# Mutating a minibinder against a bacterial DUF5659 protein

The target was a DUF5659 domain-containing protein from an uncultured bacterium, and the sequence used may represent just one domain of it. Its binding site combined helices with neighboring strands and loops.

Target sequence: MKIITKDLFEASYLMSQGMQLQNVSGDNQTVLFQFEGAEELSVLKSKYEKGRAEANVRQFRNSMNYLKDILFSKLRKHKTEEYAWDADNRRF

Starting 89-residue minibinder: MKKNIISEELIFDLLDELAKENGFKDAEEMFKEANDQVLDWLFAALVDGVFSKLGIEPSEREEAYEEIEEIFKEYRKYGLKELIKRYKQ

Folding the sequences together gives this model.
Amino acid sequence: MKIITKDLFEASYLMSQGMQLQNVSGDNQTVLFQFEGAEELSVLKSKYEKGRAEANVRQFRNSMNYLKDILFSKLRKHKTEEYAWDADNRRF
Amino acid sequence: MKKNIISEELIFDLLDELAKENGFKDAEEMFKEANDQVLDWLFAALVDGVFSKLGIEPSEREEAYEEIEEIFKEYRKYGLKELIKRYKQ
């Protein structure tokens, strides 16, 4: 089963529960997090959608920071190229 | 009169700290470049930062969380740039 989500909290929840992030796609406006798994993934998604998700705070925080680094990496890759242009010319 | 556990000044200070930790000049730059997903992360990081700095008692955490959530929703709705101008006055 495959779950693709733009919801950072859902993705962080799934990761905090041991699901593996299989792919990251989309663009700098919307990054998509893809999880693949068996019936456990479906159960976790259902719990999240019904407001029944529970997670250890440290595990959730760690998962969210990991995904956040991916988000900033995608945004900074685009912005780094822009900053390289700006820095060389120092125009604002 | 009314219970305000959280000051907006504290929130702005924490936003600037978070921005600098993540390679931005300040919170304004980070918000300019952020997408909605980054803003969702930022809210969670802000809550964590406020609870760490204030030592919020467990019994008050839900109420404090709701205060931060309302303040942050206001920032997302009107844009941080507009609120920074108003708040820095």
């Amino acid at each position: 089963m495959k779950i693709i989500t733009k919801d950072l909290f859902e993705a962080s929840y799934l990761m905090s529960q041991g699901m593996q992030l299989q792919n990251v796609s989309g663009d700098n406006q919307t990054v998509l997090f893809q999880f693949e798994g068996a019936e456990e993934l479906s159960v976790l998604k259902s719990k999240y959608e019904k407001g029944r998700a529970e997670a250890n705070v440290r595990q959730f925080r760690n998962s969210m920071n990991y995904l956040k680094d991916i988000l900033f990496s995608k945004l900074r890759k685009h912005k780094t190229e822009e900053y390289a242009w700006d820095a060389d010319n120092r125009r604002f | 009169m009314k219970k305000n556990i959280i000051s907006e000044e504290l929130i702005f200070d924490l936003l600037d700290e978070l921005a600098k930790e993540n390679g931005f000049k300040d919170a304004e730059e980070m918000f300019k470049e952020a997408n909605d997903q980054v803003l969702d992360w930022l809210f969670a990081a802000l809550v964590d930062g406020v609870f760490s700095k204030l030592g919020i008692e467990p019994s008050e955490r839900e109420e404090a969380y709701e205060e931060i959530e309302e303040i942050f929703k206001e920032y997302r709705k009107y844009g941080l740039k507009e609120l920074i101008k108003r708040y820095k006055q």

On the target, the helices presented hydrophobic residues such as Phe9, Leu71, Phe72 and Leu75 alongside the basic Arg61, Lys68, Arg76 and Lys79. All structures and outcomes here were computed rather than measured, and may be mistaken. Each variant was built on the current lead, the best design up to that point.

## Glutamate in place of Asn22, isoleucine in place of Val38

The binder's Asn22 hydrogen-bonded to target Lys68, while Val38 rested against target Leu71 and Phe72. Modeling suggested that the binder gained affinity with these mutations, and the variant became the current lead.

Glu22 formed a salt bridge with Lys68, despite lying near the target's Asp69, and the larger Ile38 also reached target Leu75. Either charge pairing or fuller packing could have helped.

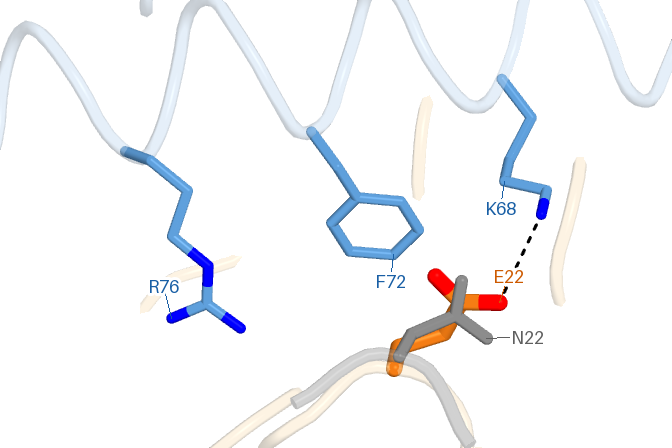
Glutamate in place of Asn22 beside target Lys68, Phe72 and Arg76, with the old side chain gray, the new one orange and target residues blue. The close-ups each come from a single predicted structure, whose polar contacts are dashed; the discussion ignores those that don't recur across predictions.

## Proline in place of Gln37, tyrosine in place of Asp40, valine in place of Ala44

Binder Gln37 hydrogen-bonded to the backbone of target Lys6 and Val31; Asp40 and Ala44 lay against target Phe9. Versus the current lead, this variant was predicted to bind far worse.

It had no reliable docked position. Proline cannot make glutamine's side-chain hydrogen bonds and tends to disrupt helices, making it one suspect.

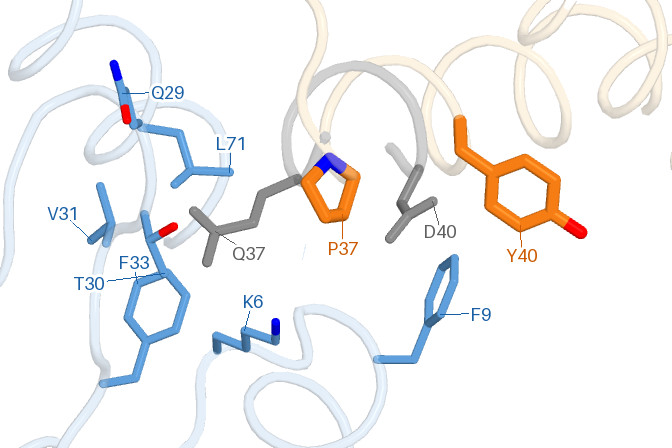
Proline in place of Gln37 and tyrosine in place of Asp40, laid onto the earlier pose near target Lys6, Phe9 and Val31.

## Valine in place of Ala44

Grafting only this mutation onto the lead, where Ala44 touched target Phe9, left its predicted grip about the same, and it was not kept.

Valine still met Phe9. Its tolerance here suggested that the previous loss involved position 37 or 40.

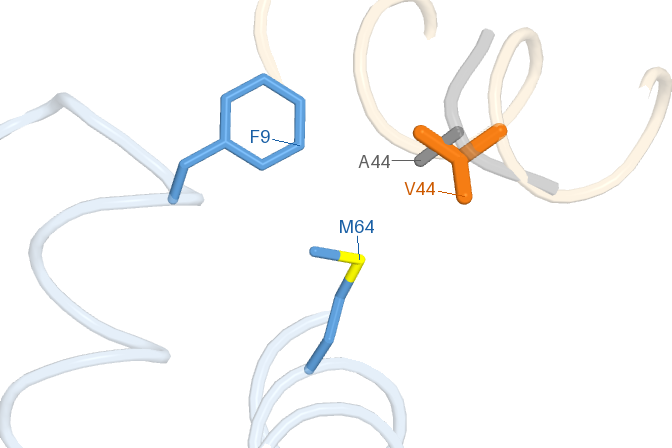
Valine in place of Ala44 with target Phe9 and Met64.

## Aspartate in place of Glu22, methionine in place of Phe24, arginine in place of Glu33

The binder's Glu22 and Glu33 paired with target Lys68 and Lys79, respectively, and Phe24 leaned on target Phe72. The computed verdict was much weaker binding.

No dependable pose emerged. A shorter acid, a lost aromatic ring and a positive charge facing Lys79 were all plausible causes.

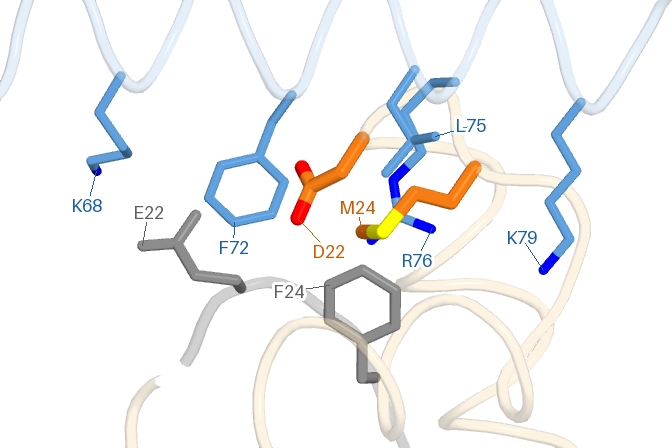
Aspartate in place of Glu22 and methionine in place of Phe24, overlaid on the earlier pose near target Lys68, Phe72 and Arg76.

## Methionine in place of Glu33, threonine in place of Gln37

Binder Glu33 held its salt bridge to target Lys79, and Gln37 gripped the target backbone. Modeling suggested that replacing both cost affinity.

The variant could not be placed with confidence. Threonine may have been too short for glutamine's hydrogen bonds, though methionine's role was unresolved.

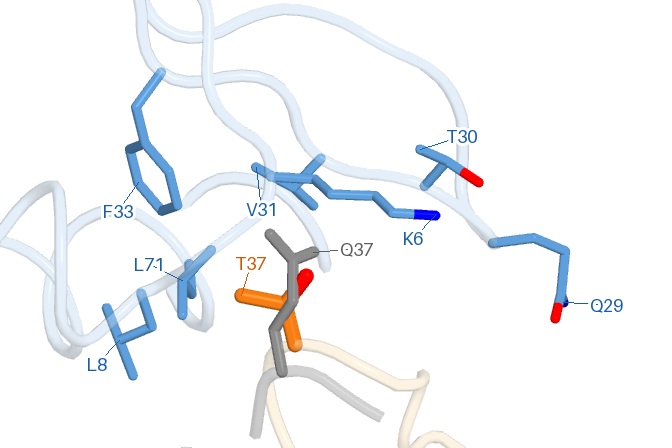
Threonine in place of Gln37 near target Lys6, Val31 and Leu71.

## Alanine in place of Glu33, glutamate in place of Asp40

In the lead, Glu33 paired with target Lys79 and Asp40 contacted target Phe9. Against that design, the variant was expected to bind worse.

Ala33 gave up the salt bridge and only grazed target Leu75, while Glu40 came close to the target's like-charged Asp7. Either could have outweighed a new contact between binder Met30 and target Phe72.

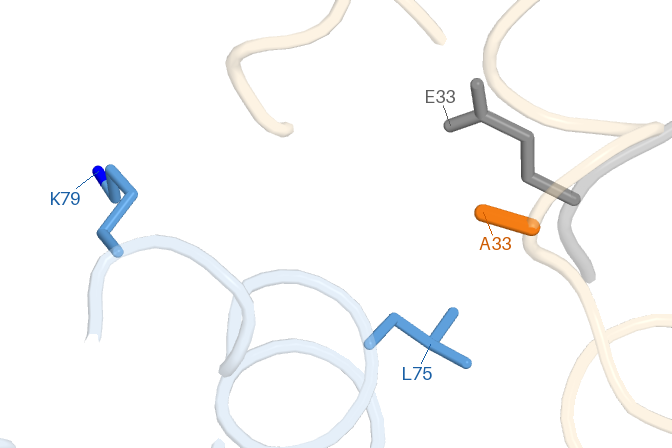
Alanine in place of Glu33 with target Leu75 and Lys79.

## Lysine in place of Gln37, glutamate in place of Asp48

Binder Gln37 bonded to the target backbone, and Asp48 formed a salt bridge with target Arg61. Introducing these mutations greatly loosened the predicted grip.

The pose became uncertain. Glutamate preserved the charge at 48, so the likelier problem was trading a neutral amide for a charged amine beside target Val31 and Leu71.

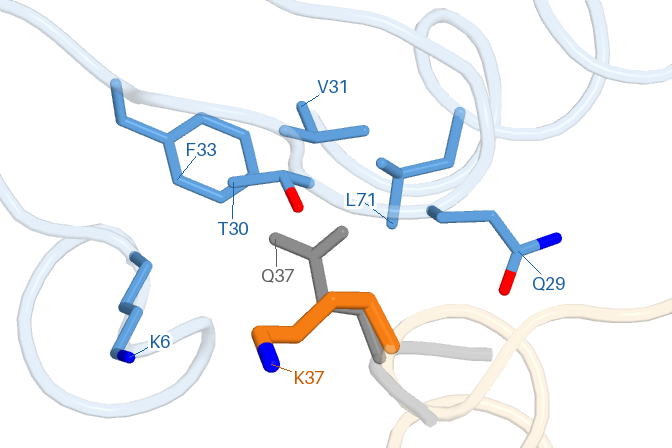
Lysine in place of Gln37 near target Lys6, Val31 and Leu71.

## Leucine in place of Glu33

This mutation alone removed the binder acid paired with target Lys79. Predicted binding improved, giving a new lead.

Leu33 lay against target Leu75 and Lys79. Binder Met30 also met target Phe72, and the backbone of binder Gly23 hydrogen-bonded to Lys79. Lysine has a long hydrocarbon stem, and covering it together with Leu75 was apparently worth more than an exposed salt bridge. Alanine had offered little such cover, and methionine had been tried only alongside a Gln37 mutation.

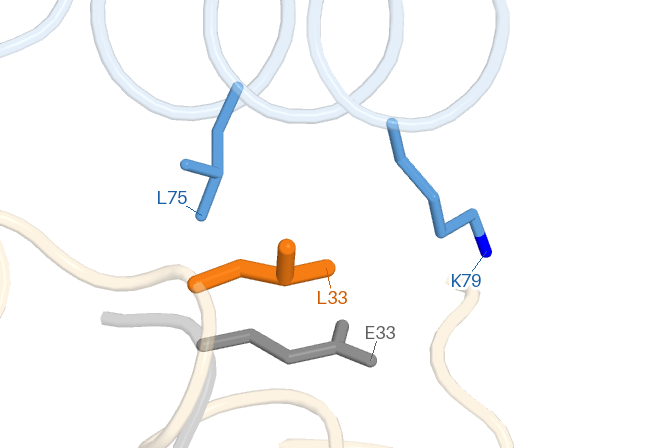
Leucine in place of Glu33 with target Leu75 and Lys79.

## Valine in place of Ala44 and of Ile84

Binder Ala44 touched target Phe9, whereas Ile84 had no lasting target contact. Modeling suggested a gain in affinity, and both mutations were carried forward.

Val44 now reached target Met64 as well as Phe9, while Val84 stayed off the interface. Since Val44 alone had been neutral in an earlier lead, the contacts did not settle the cause.

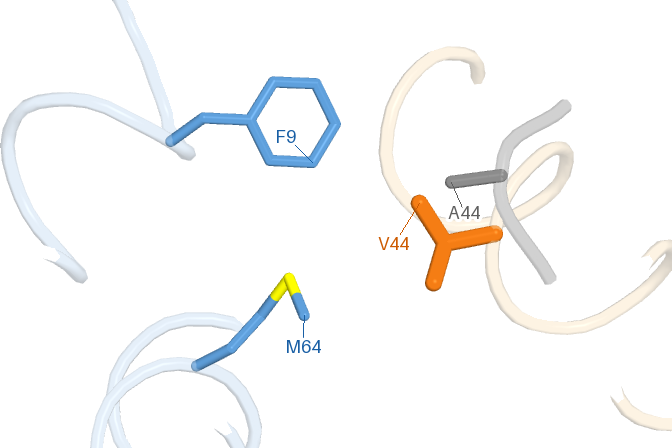
Valine in place of Ala44 beside target Phe9 and Met64.

## Leucine in place of Met30, tyrosine in place of Phe51, arginine in place of Glu62

Of these binder residues, only Met30 consistently touched the target, at Phe72. Versus the current lead, the variant was predicted to bind better, and it took over.

Leu30 kept that contact, and neither Tyr51 nor Arg62 acquired one. The contacts left the gain unexplained.

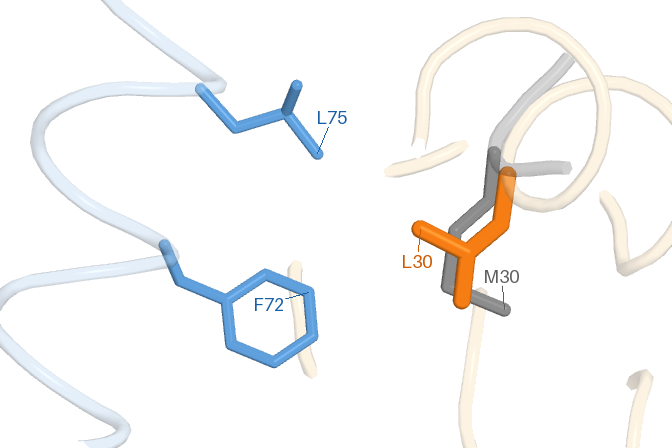
Leucine in place of Met30 with target Phe72 and Leu75.

## Serine in place of Asn35

Asn35, in a binder loop, hydrogen-bonded to the backbone of target Asn28 and touched target Gln29. Swapping in serine left the modeled grip essentially unchanged, so the lead stood.

Ser35 lost the hydrogen bond, but binder Leu33 gained one through its backbone to Gln29, perhaps compensating.

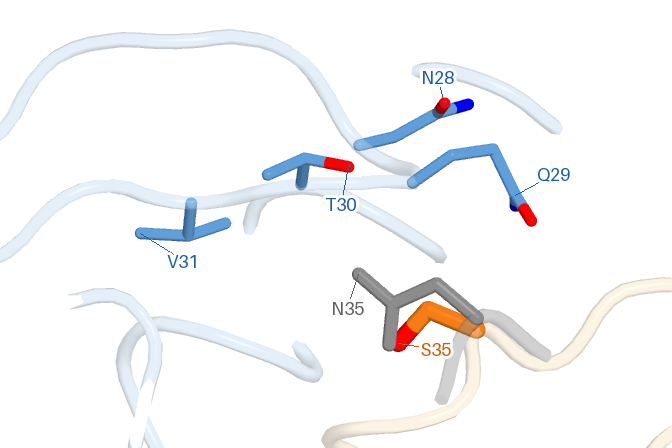
Serine in place of Asn35 near target Asn28 and Gln29.

## Glutamate in place of Asp48

Binder Asp48 paired with target Arg61. Computed binding came out about level, and aspartate stayed.

Glu48 made the same salt bridge, so either acid seemed to serve. That pointed to Lys37 in the earlier variant containing both.

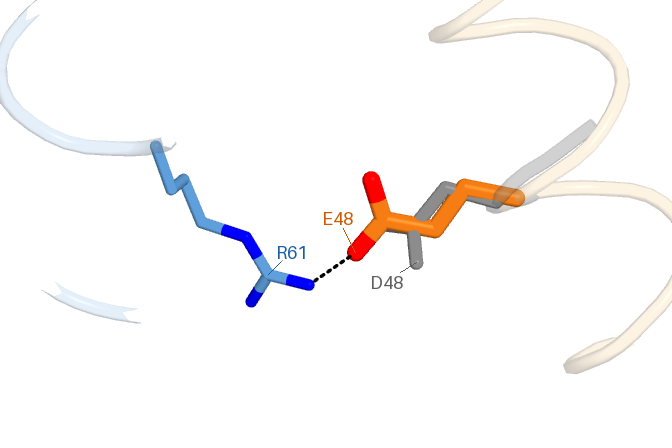
Glutamate in place of Asp48 with target Arg61.

## Serine in place of Asp40, tyrosine in place of Trp41

Binder Asp40 touched target Phe9, and Trp41 spanned target Met64, Lys68 and Phe72. Modeling suggested that the binder lost affinity with this pair.

Both replacements kept the same partners. Smaller side chains may have covered them less fully, but the contacts gave no clear answer.

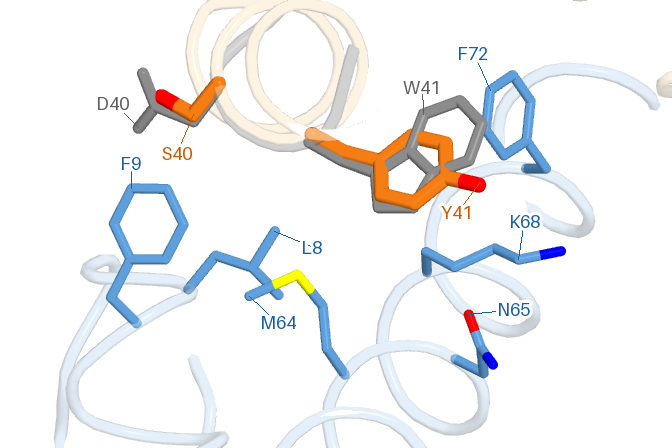
Tyrosine in place of Trp41 and serine in place of Asp40 near target Phe9, Met64, Lys68 and Phe72.

## Glycine in place of Asn35, valine in place of Gln37

Both original binder residues hydrogen-bonded to the target backbone, Asn35 at Asn28 and Gln37 at Lys6 and Val31. Compared with the lead, the variant was predicted to bind far worse.

Gly35 still bonded to Asn28 through its backbone, but Val37 merely rested on Val31. Binder Phe24 and Ile38 both lost target Phe72 as other contacts appeared, suggesting that the binder shifted without its glutamine anchor.

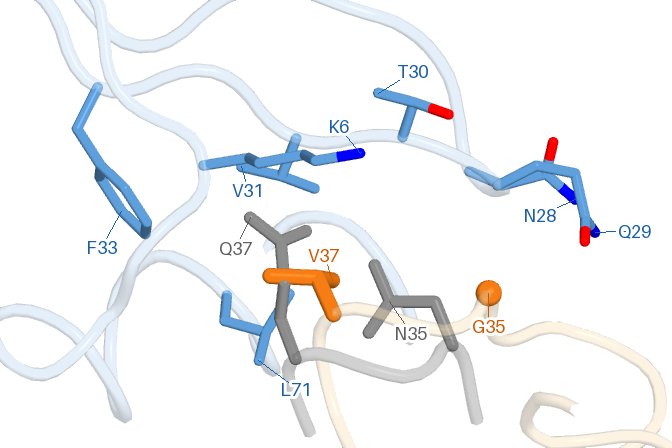
Valine in place of Gln37 and glycine in place of Asn35 near target Lys6, Asn28 and Val31.

## Alanine in place of Leu30, tyrosine in place of Trp41

Binder Leu30 and Trp41 both pressed on target Phe72. Grafting these mutations onto the lead sharply loosened its expected grip.

Tyr41 kept tryptophan's partners, but Ala30 lost steady contact. Binder Glu22 lost a salt bridge to target Arg76, and Phe24 left Arg76 and target Lys79. Removing bulk around Phe72 may have unsettled the neighboring contacts.

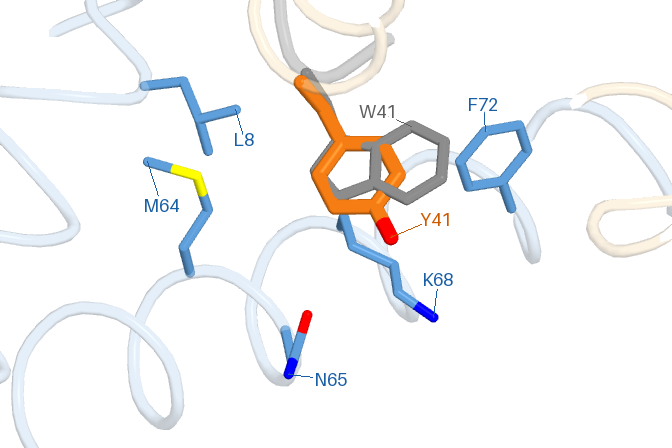
Tyrosine in place of Trp41 with target Met64, Lys68 and Phe72.

## Aspartate in place of Ala34, glycine in place of Asp48

Binder Ala34 brushed target Leu75, and Asp48 paired with target Arg61. The prediction was weaker binding.

Asp34 hydrogen-bonded to target Gln29, but Gly48 offered Arg61 nothing, and binder Phe24 lost Leu75 and target Lys79. The missing salt bridge, glycine's poor fit in a helix or the new acid could each have contributed.

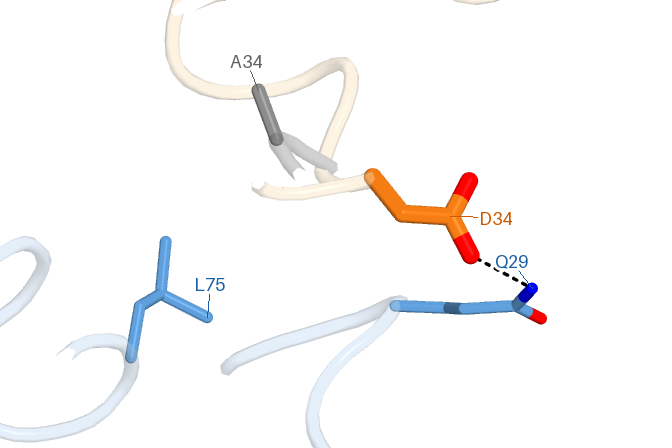
Aspartate in place of Ala34 with target Gln29 and Leu75.

## Leucine in place of Glu22, valine in place of Ile38

Binder Glu22 bridged target Lys68 and Arg76, while Ile38 contacted target Leu71, Phe72 and Leu75. Modeling suggested that affinity fell with these mutations.

Leu22 still touched Phe72 but could form no salt bridges, and Val38 no longer reached Leu71. Both losses probably mattered, though they were not tested separately.

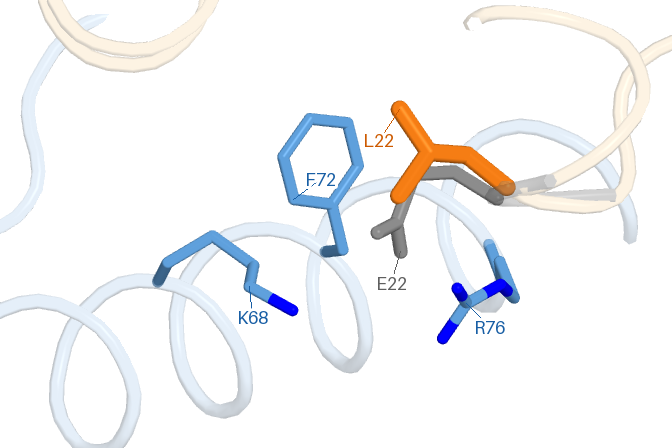
Leucine in place of Glu22 with target Lys68, Phe72 and Arg76.

## Lysine in place of Phe24, methionine in place of Ile38

Binder Phe24 covered target Phe72, Leu75, Arg76 and Lys79, and Ile38 sat against target Leu71, Phe72 and Leu75. Versus the lead, this variant was predicted to bind much worse.

Lys24 gave up the ring's packing and put a positive charge near Arg76, a likely source of repulsion. Met38 missed Leu71, and binder Glu29 lost its salt bridge to Lys79.

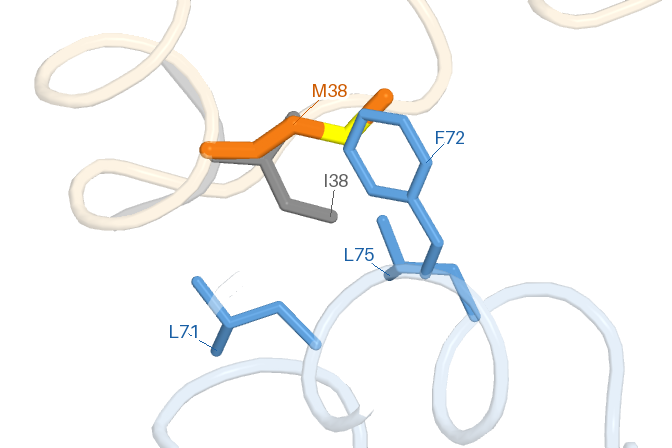
Methionine in place of Ile38 with target Leu71, Phe72 and Leu75.

## The final design

The best design carried Glu22, Leu30, Leu33, Ile38, Val44, Tyr51, Arg62 and Val84. It was predicted to bind far better than the starting design, with a confidently modeled interface.

Final sequence: MKKNIISEELIFDLLDELAKEEGFKDAEELFKLANDQILDWLFVALVDGVYSKLGIEPSERREAYEEIEEIFKEYRKYGLKELVKRYKQ

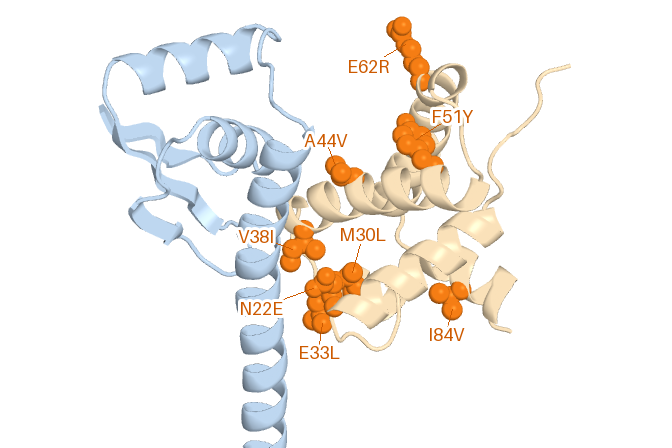
The final complex, with the target pale blue, the binder pale orange and side chains that differ from the start as orange spheres.

## What this target wants from a binder

The predictions favored hydrophobic cover over the target's Leu71, Phe72 and Leu75, supplied by binder Phe24, Leu30, Leu33, Ile38 and Trp41. Leucine at 33 was the only mutation to improve predicted binding by itself. A small hydrophobic residue at 44 suited target Phe9.

They also favored glutamine at binder position 37, bonded to the backbone of target Lys6 and Val31. Every variant replacing it fared worse, although each carried other mutations. Acids suited the basic rim: binder Glu22 for target Lys68 and Arg76, Glu29 for Lys79, and either aspartate or glutamate at 48 for Arg61.

On the evidence of combined mutations, the predictions argued against replacing Gln37, shrinking the side chains around target Phe72, removing the acids at 22 and 48, or pointing positive charges at target Arg76 and Lys79.